Minibinder designs against Mycobacteroides LppU

A loop tryptophan, neighboured by aliphatic and charged side chains, marks the site examined here on the lipoprotein LppU from Mycobacteroides. All structures were computed, and every statement about binding is a prediction drawn from a modelled interface.

Target sequence: MSKAECGAPDDNYIVVQQTRNRDECVADVDYKFWSTTADGHEYAVCMDYHWIRDTCLSITKRDSHRVSCDDASQPGREKPVRLVVDTTSLSRCPDGGFAHPVRKFSVCTQTQK

Starting binder, 79 residues: NEELHRRVEADLARIAAESNRSHPGALVGFFLLQDFDEEEPDKFLVVFIFASGKTKRELLNAEQLEAASENGEFEKYRR

This is the structural model for those sequences.
């Protein structure tokens, strides 16, 4: 499976692992995609959000995509503001973010108004 | 540093694709993320995921990341 899989077409996600079974993804990935090949074998792609300095992701229940931080027409706009290593929580993220307790890092974000 | 980021990603992706997943120390995944702080020189988080389920994290500046790539330091994760 290539990094250009249809689940991440505009670099909204970074591939962390490609696995045979979704249960093989490290437990703290931000998103998983899995499907079955034509011969009946499962495959899975384990992904994190692709955080980029000075850009935002619109993260909703159904999808995520890259947006301008100033685009008020987009819901759930999160701007990455701090990277904290050696942590399992969001305790160092005053405005919230995304914790990765197995890989022990957190992305602190600020929700745009 | 966009070129450096892409080069290191390609190297790690190649190593993960070529490693033997039956070995507990084999690289099976990675995550390379540039830090968000505009006032610090480009810094990168590299997270390694091994077949055993263990993970390792390194926070490197661009100079350190380039040296690690050029010196073949990531090749030790090919099993």
């Amino acid at each position: 499976m290539s990094k250009a899989e249809c689940g991440a077409p505009d670099d909204n996600y970074i591939v962390v692992q490609q696995t045979r079974n979704r249960d093989e993804c490290v437990a703290d990935v931000d998103y998983k995609f899995w499907s079955t090949t034509a011969d009946g074998h499962e495959y899975a792609v384990c992904m994190d959000y692709h955080w980029i300095r000075d850009t935002c992701l619109s993260i909703t229940k159904r999808d995520s995509h890259r947006v301008s931080c100033d685009d008020a027409s987009q819901p759930g706009r999160e701007k990455p503001v701090r990277l904290v290593v050696d942590t399992t929580s969001l305790s160092r993220c005053p405005d919230g973010g995304f914790a990765h307790p197995v890989r022990k890092f957190s992305v602190c974000t600020q929700t745009q108004k | 540093n966009e070129e450096l980021h892409r080069r290191v990603e390609a190297d790690l992706a190649r190593i993960a694709a070529e490693s033997n997943r039956s070995h507990p120390g084999a690289l099976v995944g990675f995550f390379l993320l540039q830090d968000f702080d505009e006032e610090e020189p480009d810094k990168f988080l590299v997270v390694f995921i091994f077949a055993s389920g263990k993970t390792k994290r390194e926070l490197l500046n661009a100079e350190q990341l380039e040296a690690a790539s050029e010196n073949g330091e990531f090749e030790k994760y090919r099993r």

The binder's first strand paired through the backbone of Phe30 with target Val16, and its loop residue Phe36 lay among target Trp51, Arg53, Pro80 to Leu83 and Val107. Binder Leu45, Val47 and Ile49 on the second strand, and Thr55 and Arg57 on the third, extended the contact. Every substitution was made in the binder and compared with the incumbent, the best design up to that point.

Round 1 introduced Glu40→Tyr and Ser69→Leu, and predicted affinity increased. Neither position, one in a loop and one in the second helix, held a steady target contact before or after, so the contacts did not explain the gain. This design became the incumbent.

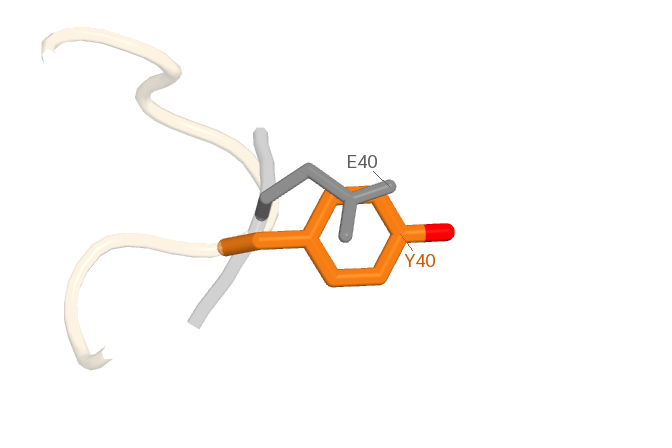
Glu40→Tyr, with the old side chain gray and the new one orange; target residues, blue in close-ups, are too distant to appear here. In every panel, a dashed line is a polar contact in that particular model; the text counts only contacts that most of the models share.

In round 2, Phe30→Asp with Phe36→Met was predicted to weaken binding greatly. The variant could not be placed on the target with confidence. Aspartate forms strands poorly and may have disturbed the pairing with target Val16, while methionine may have filled the hydrophobic patch by target Trp51 less well than a ring.

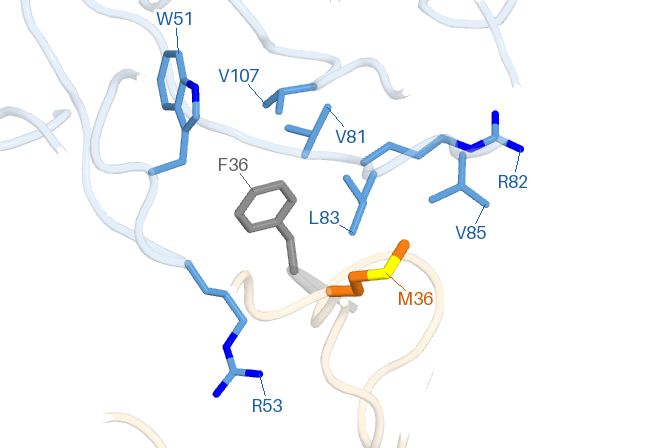
Phe36→Met, laid onto the earlier design's pose, with target Trp51, Arg53, Leu83 and Val107.

Round 3 paired the loop substitutions Arg21→His and Asp37→Ala, and the modelled interface deteriorated. Faint contacts with target Gln18 and Arg53, respectively, disappeared. Removing an acid near Arg53 may have mattered, but neither change was isolated.

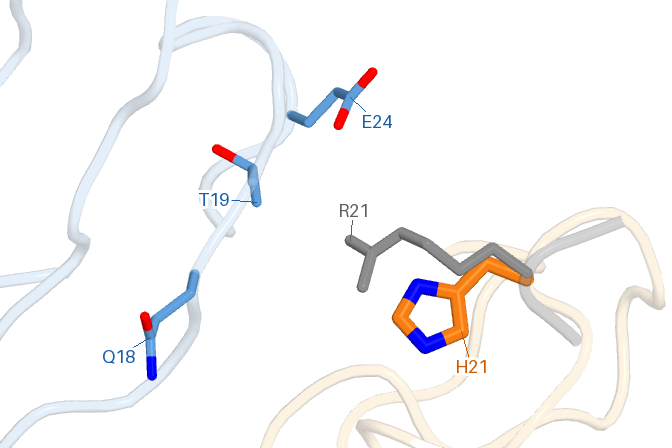
Arg21→His near target Gln18, Thr19 and Glu24.

With Phe36→Trp and Asp37→Phe in round 4, predicted affinity was far lower. Trp36 kept target Arg53 and Pro80 but lost Trp51, Val107 and the stretch from Val81 to Leu83, which Phe37 now covered. The larger ring perhaps did not fit the original seat, and rearranging the loop evidently did not compensate.

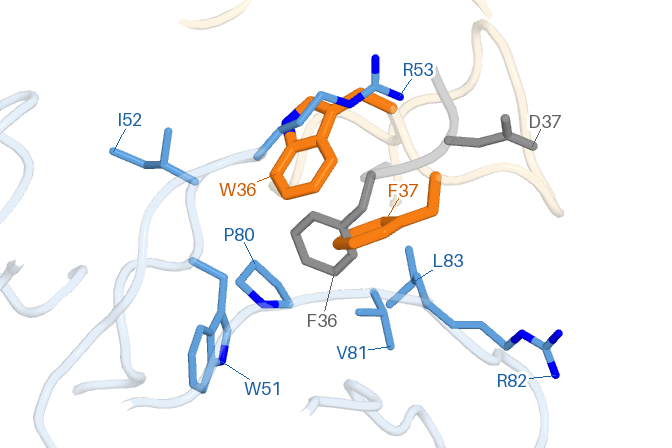
Phe36→Trp and Asp37→Phe with target Trp51, Arg53 and Pro80 to Leu83.

Round 5 tested Glu38→Tyr alone, and predicted affinity was essentially unchanged. The tyrosine still rested against target Arg53 and replaced a like-charge approach to target Asp54 with a hydrogen bond. That tidier loop chemistry was not enough to displace the incumbent.

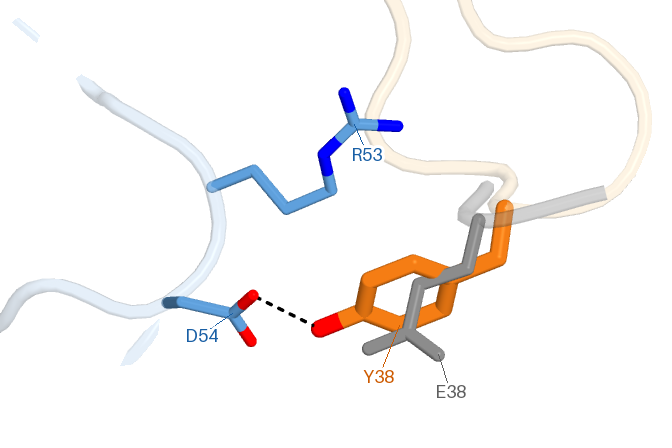
Glu38→Tyr beside target Arg53 and Asp54.

Leu32→Phe and Arg57→Pro, in round 6, lowered predicted affinity. Position 32 on the first strand only grazed target Ile14 either way. Arg57 had formed a salt bridge with target Asp86, hydrogen-bonded to the backbone of Arg103 and leaned on Lys104, whereas proline merely brushed Arg103. Those losses were the likelier cause, and proline also suits a strand badly.

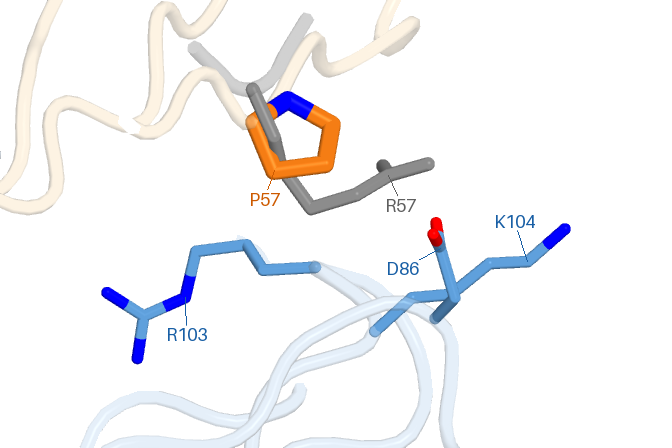
Arg57→Pro with target Asp86, Arg103 and Lys104.

Round 7 combined Leu45→Phe with Arg57→Met, and the modelled interface deteriorated sharply. Phe45 met the same target residues as leucine, namely Leu83, Val85 and Phe105, but uncharged Met57 lost the salt bridge and hydrogen bond. Binder Ile49 also slipped from target Val26 and Arg103. Extra bulk at position 45 may have compounded the loss of arginine.

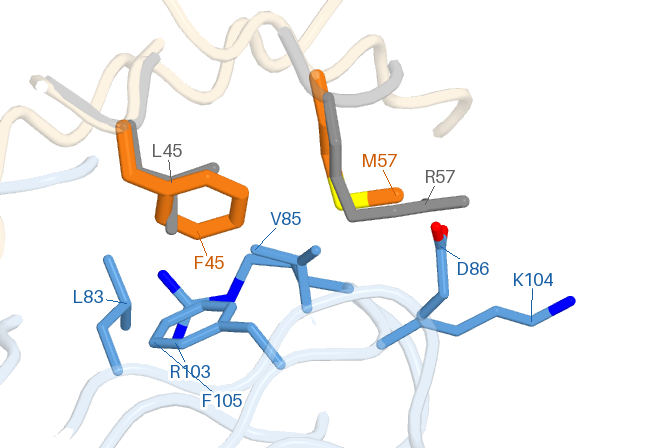
Leu45→Phe and Arg57→Met with target Leu83, Val85, Asp86 and Arg103 to Phe105.

Round 8 brought Arg21→Leu and Asp37→Gln, which were predicted to weaken binding. Leu21 had no stable partner, Gln37 only skimmed target Arg53, Val81 and Arg82, and binder Asp35 lost target Leu83. As in round 3, an acid had been removed near target arginines, though again in company with another change.

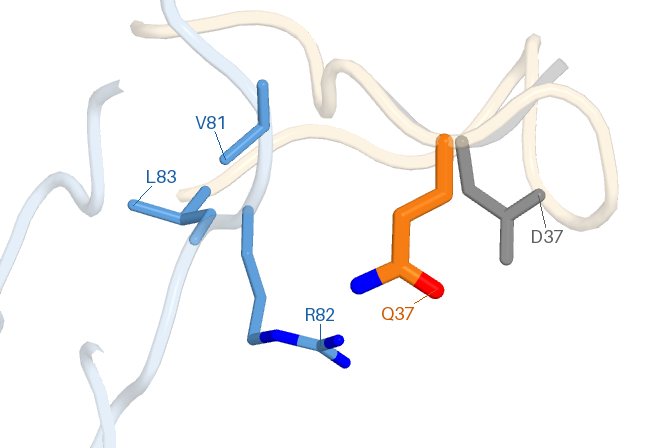
Asp37→Gln near target Val81, Arg82 and Leu83.

After Glu38→Arg and Leu45→Lys in round 9, predicted affinity decreased steeply. No reliable binding arrangement emerged. Lysine would bring a charge to the nonpolar target surface of Leu83, Val85 and Phe105, and arginine would face target Arg53, so either could have been responsible.

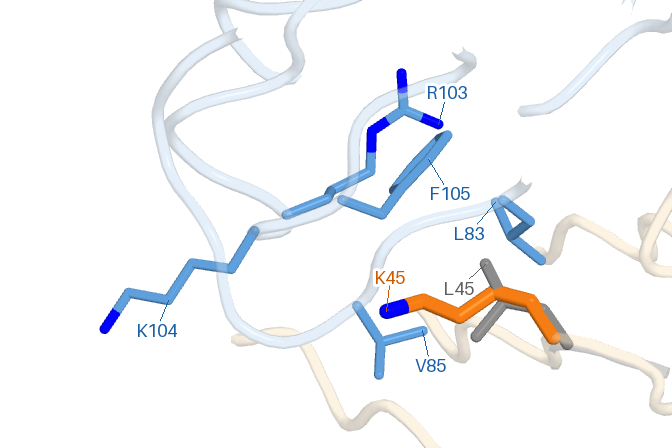
Leu45→Lys with target Leu83, Val85 and Arg103 to Phe105.

Round 10 made Phe31→Trp and Ile49→Val, and predicted affinity was much lower. On the first strand, Trp31 retained the phenylalanine's contacts with target Ile14, Asp48 and Phe105. The shorter Val49 lost target Arg103 and hardly reached Gln17 and Val26, while binder Phe36 lost target Leu83. Underfilling at one position and crowding at the other were both plausible.

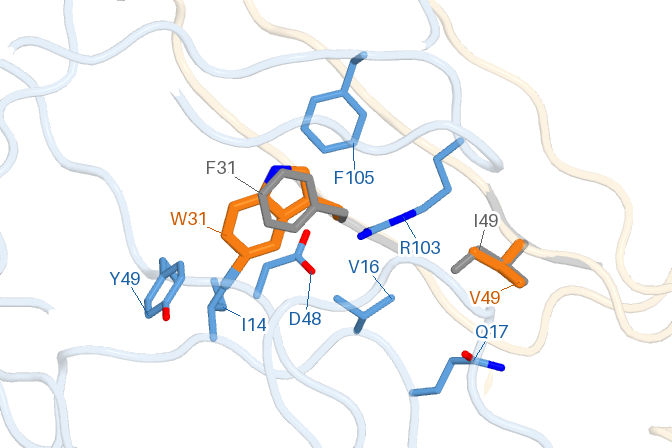
Phe31→Trp and Ile49→Val with target Ile14, Val16, Gln17, Asp48, Arg103 and Phe105.

In round 11, Phe31→Arg alone was predicted to strengthen binding. Arginine kept the contacts with target Ile14 and Asp48 and added a salt bridge to the latter, while binder Leu33 took over the contact with target Phe105. A long side chain with a positive tip probably suited this mixed nonpolar and acidic spot better than a ring. The variant became the incumbent.

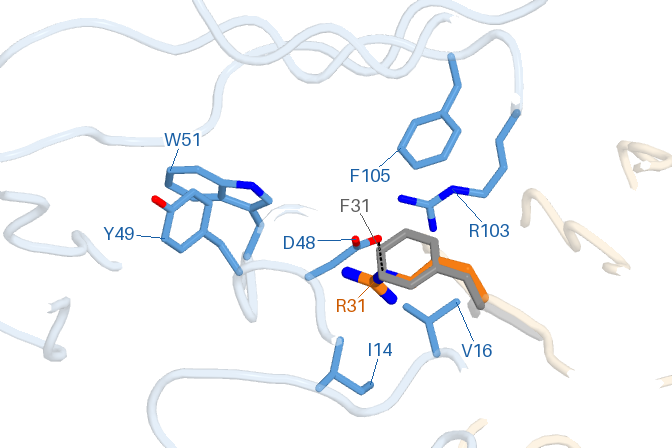
Phe31→Arg with target Ile14, Val16, Asp48 and Phe105.

Phe30→Tyr, in round 12, left the modelled interface about as good as before and was not kept. The hydrogen bond to target Val16 persisted, as expected for a bond between backbones when one strand-friendly aromatic replaces another.

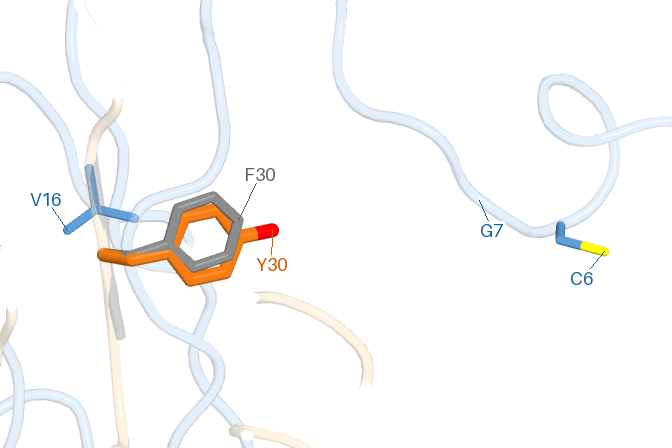
Phe30→Tyr near target Cys6, Gly7 and Val16.

Round 13 tried Arg21→Met, with no appreciable change in predicted affinity. A hydrogen bond to the backbone of target Gln18 gave way to a glancing contact with target Arg20, suggesting that the bond contributed little. The incumbent stayed.

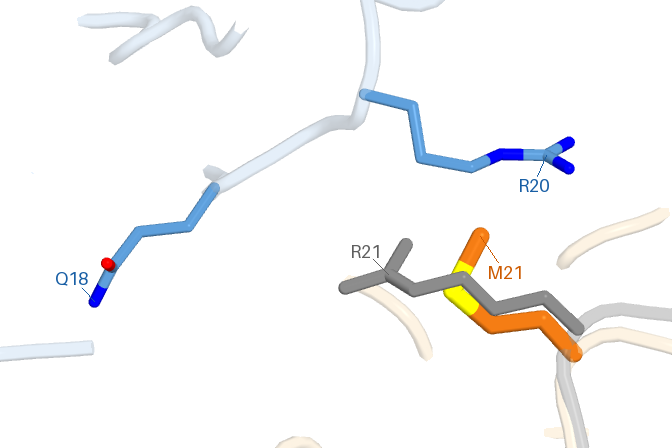
Arg21→Met with target Gln18 and Arg20.

Glu9→Ile and Asp35→Thr followed in round 14, and predicted affinity held about level. In the first helix, position 9 traded a marginal contact with target Ile14 for packing against target Gly7. Loop position 35 remained at the fringe of target Arg53 and Leu83. Neither substitution was retained.

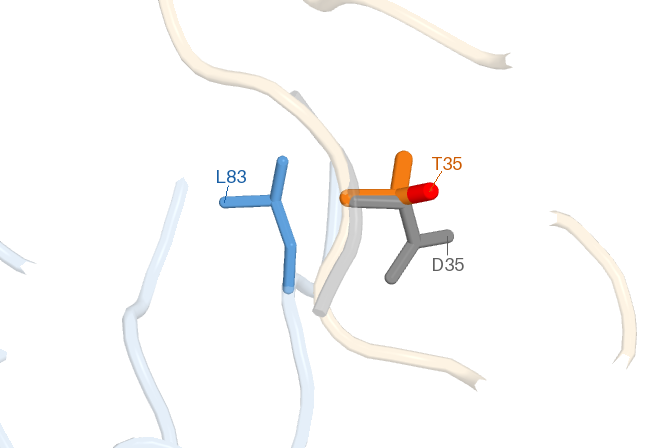
Asp35→Thr beside target Leu83.

Round 15 joined Glu38→Tyr to Pro41→Ala, and the modelled interface improved. Tyr38 settled against target Arg53, removing the like-charge approach to Asp54, while position 41 still only brushed Arg53. Binder Asp35 now engaged target Arg82, and binder Arg31 reached target Val16, although it also neared the positive Arg103. Since Tyr38 alone had been neutral on an earlier incumbent, removing proline may have let the loop reseat, but alanine was never tested separately. Both substitutions were carried forward.

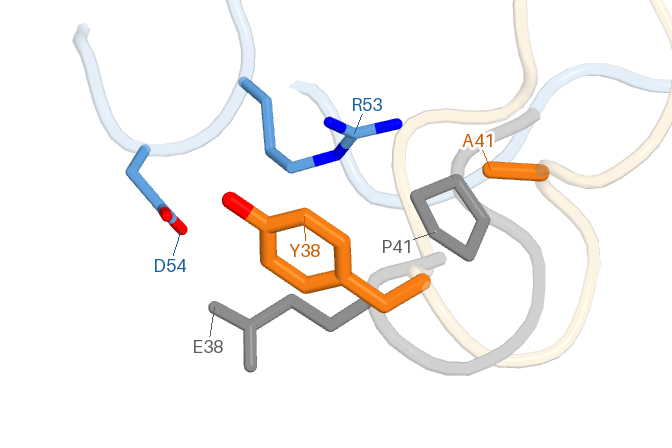
Glu38→Tyr and Pro41→Ala with target Arg53 and Asp54.

With the loop substitutions Gln34→His and Asp35→His in round 16, predicted affinity decreased. Position 34 was peripheral in both forms. In this incumbent, however, Asp35 formed a salt bridge with target Arg82 and hydrogen bonds with target Arg53 and Leu83, whereas histidine kept only packing against Leu83. Binder Phe36 also lost its backbone bond to Arg53, consistent with a loosened loop.

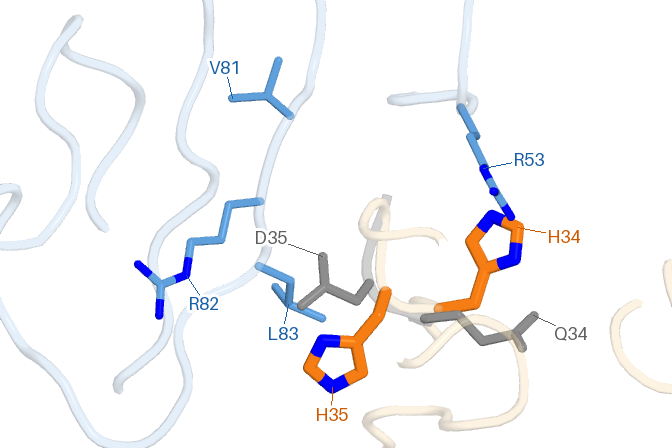
Gln34→His and Asp35→His with target Arg53, Val81, Arg82 and Leu83.

Round 17 introduced Asp35→Trp and Tyr40→Ile, which were predicted to weaken binding. Trp35 lay against target Leu83 and Val85 but gave up the aspartate's polar bonds, and Ile40 lost the contact that tyrosine had by then acquired with target Arg82. Added hydrophobic surface apparently could not replace that network.

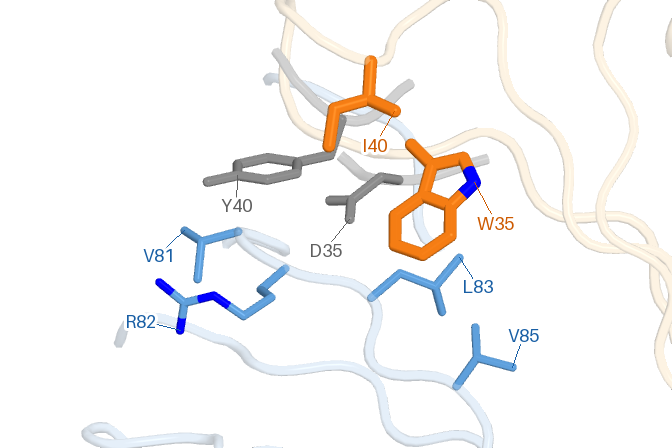
Asp35→Trp and Tyr40→Ile with target Val81, Arg82, Leu83 and Val85.

Arg21→Trp, in round 18, made no real difference to predicted affinity and was not adopted. The ring rested against target Gln18 in place of the hydrogen bond, again suggesting a tolerant position.

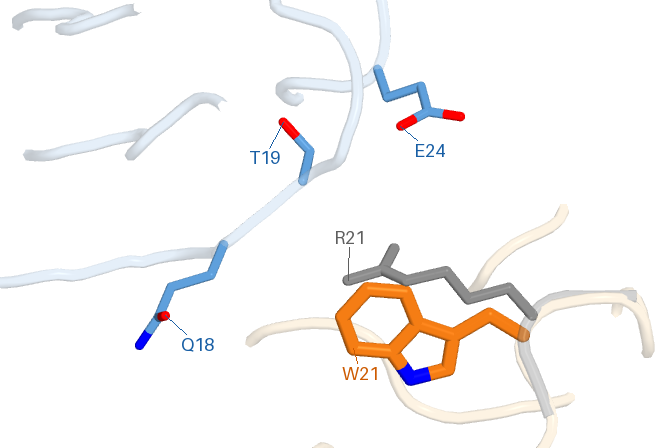
Arg21→Trp near target Gln18, Thr19 and Glu24.

The best design overall was the incumbent from round 15, carrying Phe31→Arg, Glu38→Tyr, Glu40→Tyr, Pro41→Ala and Ser69→Leu. Its modelled interface was confident, and its predicted affinity was far higher than that of the start.

Final binder: NEELHRRVEADLARIAAESNRSHPGALVGFRLLQDFDYEYADKFLVVFIFASGKTKRELLNAEQLEAALENGEFEKYRR

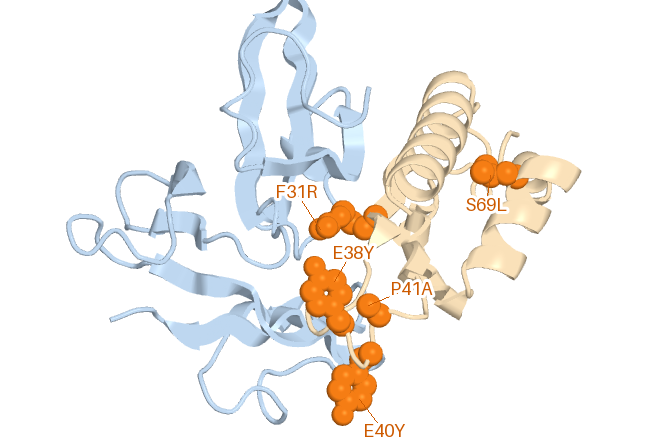
The final complex, with the target pale blue, the binder pale orange and side chains that differ from the start as orange spheres.

The predictions favored a binder with closely fitted hydrophobic side chains and a few well-placed charges. These were Phe36 against target Trp51, Leu83 and Val107, Leu45 against target Leu83, Val85 and Phe105, and Ile49 against target Gln17, Val26 and Arg103, with a strand-forming residue at position 30 pairing with target Val16. Arg31 facing target Asp48 was the only gain traced to a single substitution. Arg57 facing target Asp86 also appeared worth keeping, as did Asp35 once the loop brought it to target Arg82, with Tyr38, Tyr40 and Ala41 nearby.

The predictions disfavored variants that resized the hydrophobic side chains at positions 36, 45 or 49, put charge at 30 or 45, or removed Arg57, Asp37 or the engaged Asp35. Those warnings all came from paired substitutions, so individual blame remained an inference. Position 21 tolerated methionine or tryptophan but offered no predicted gain.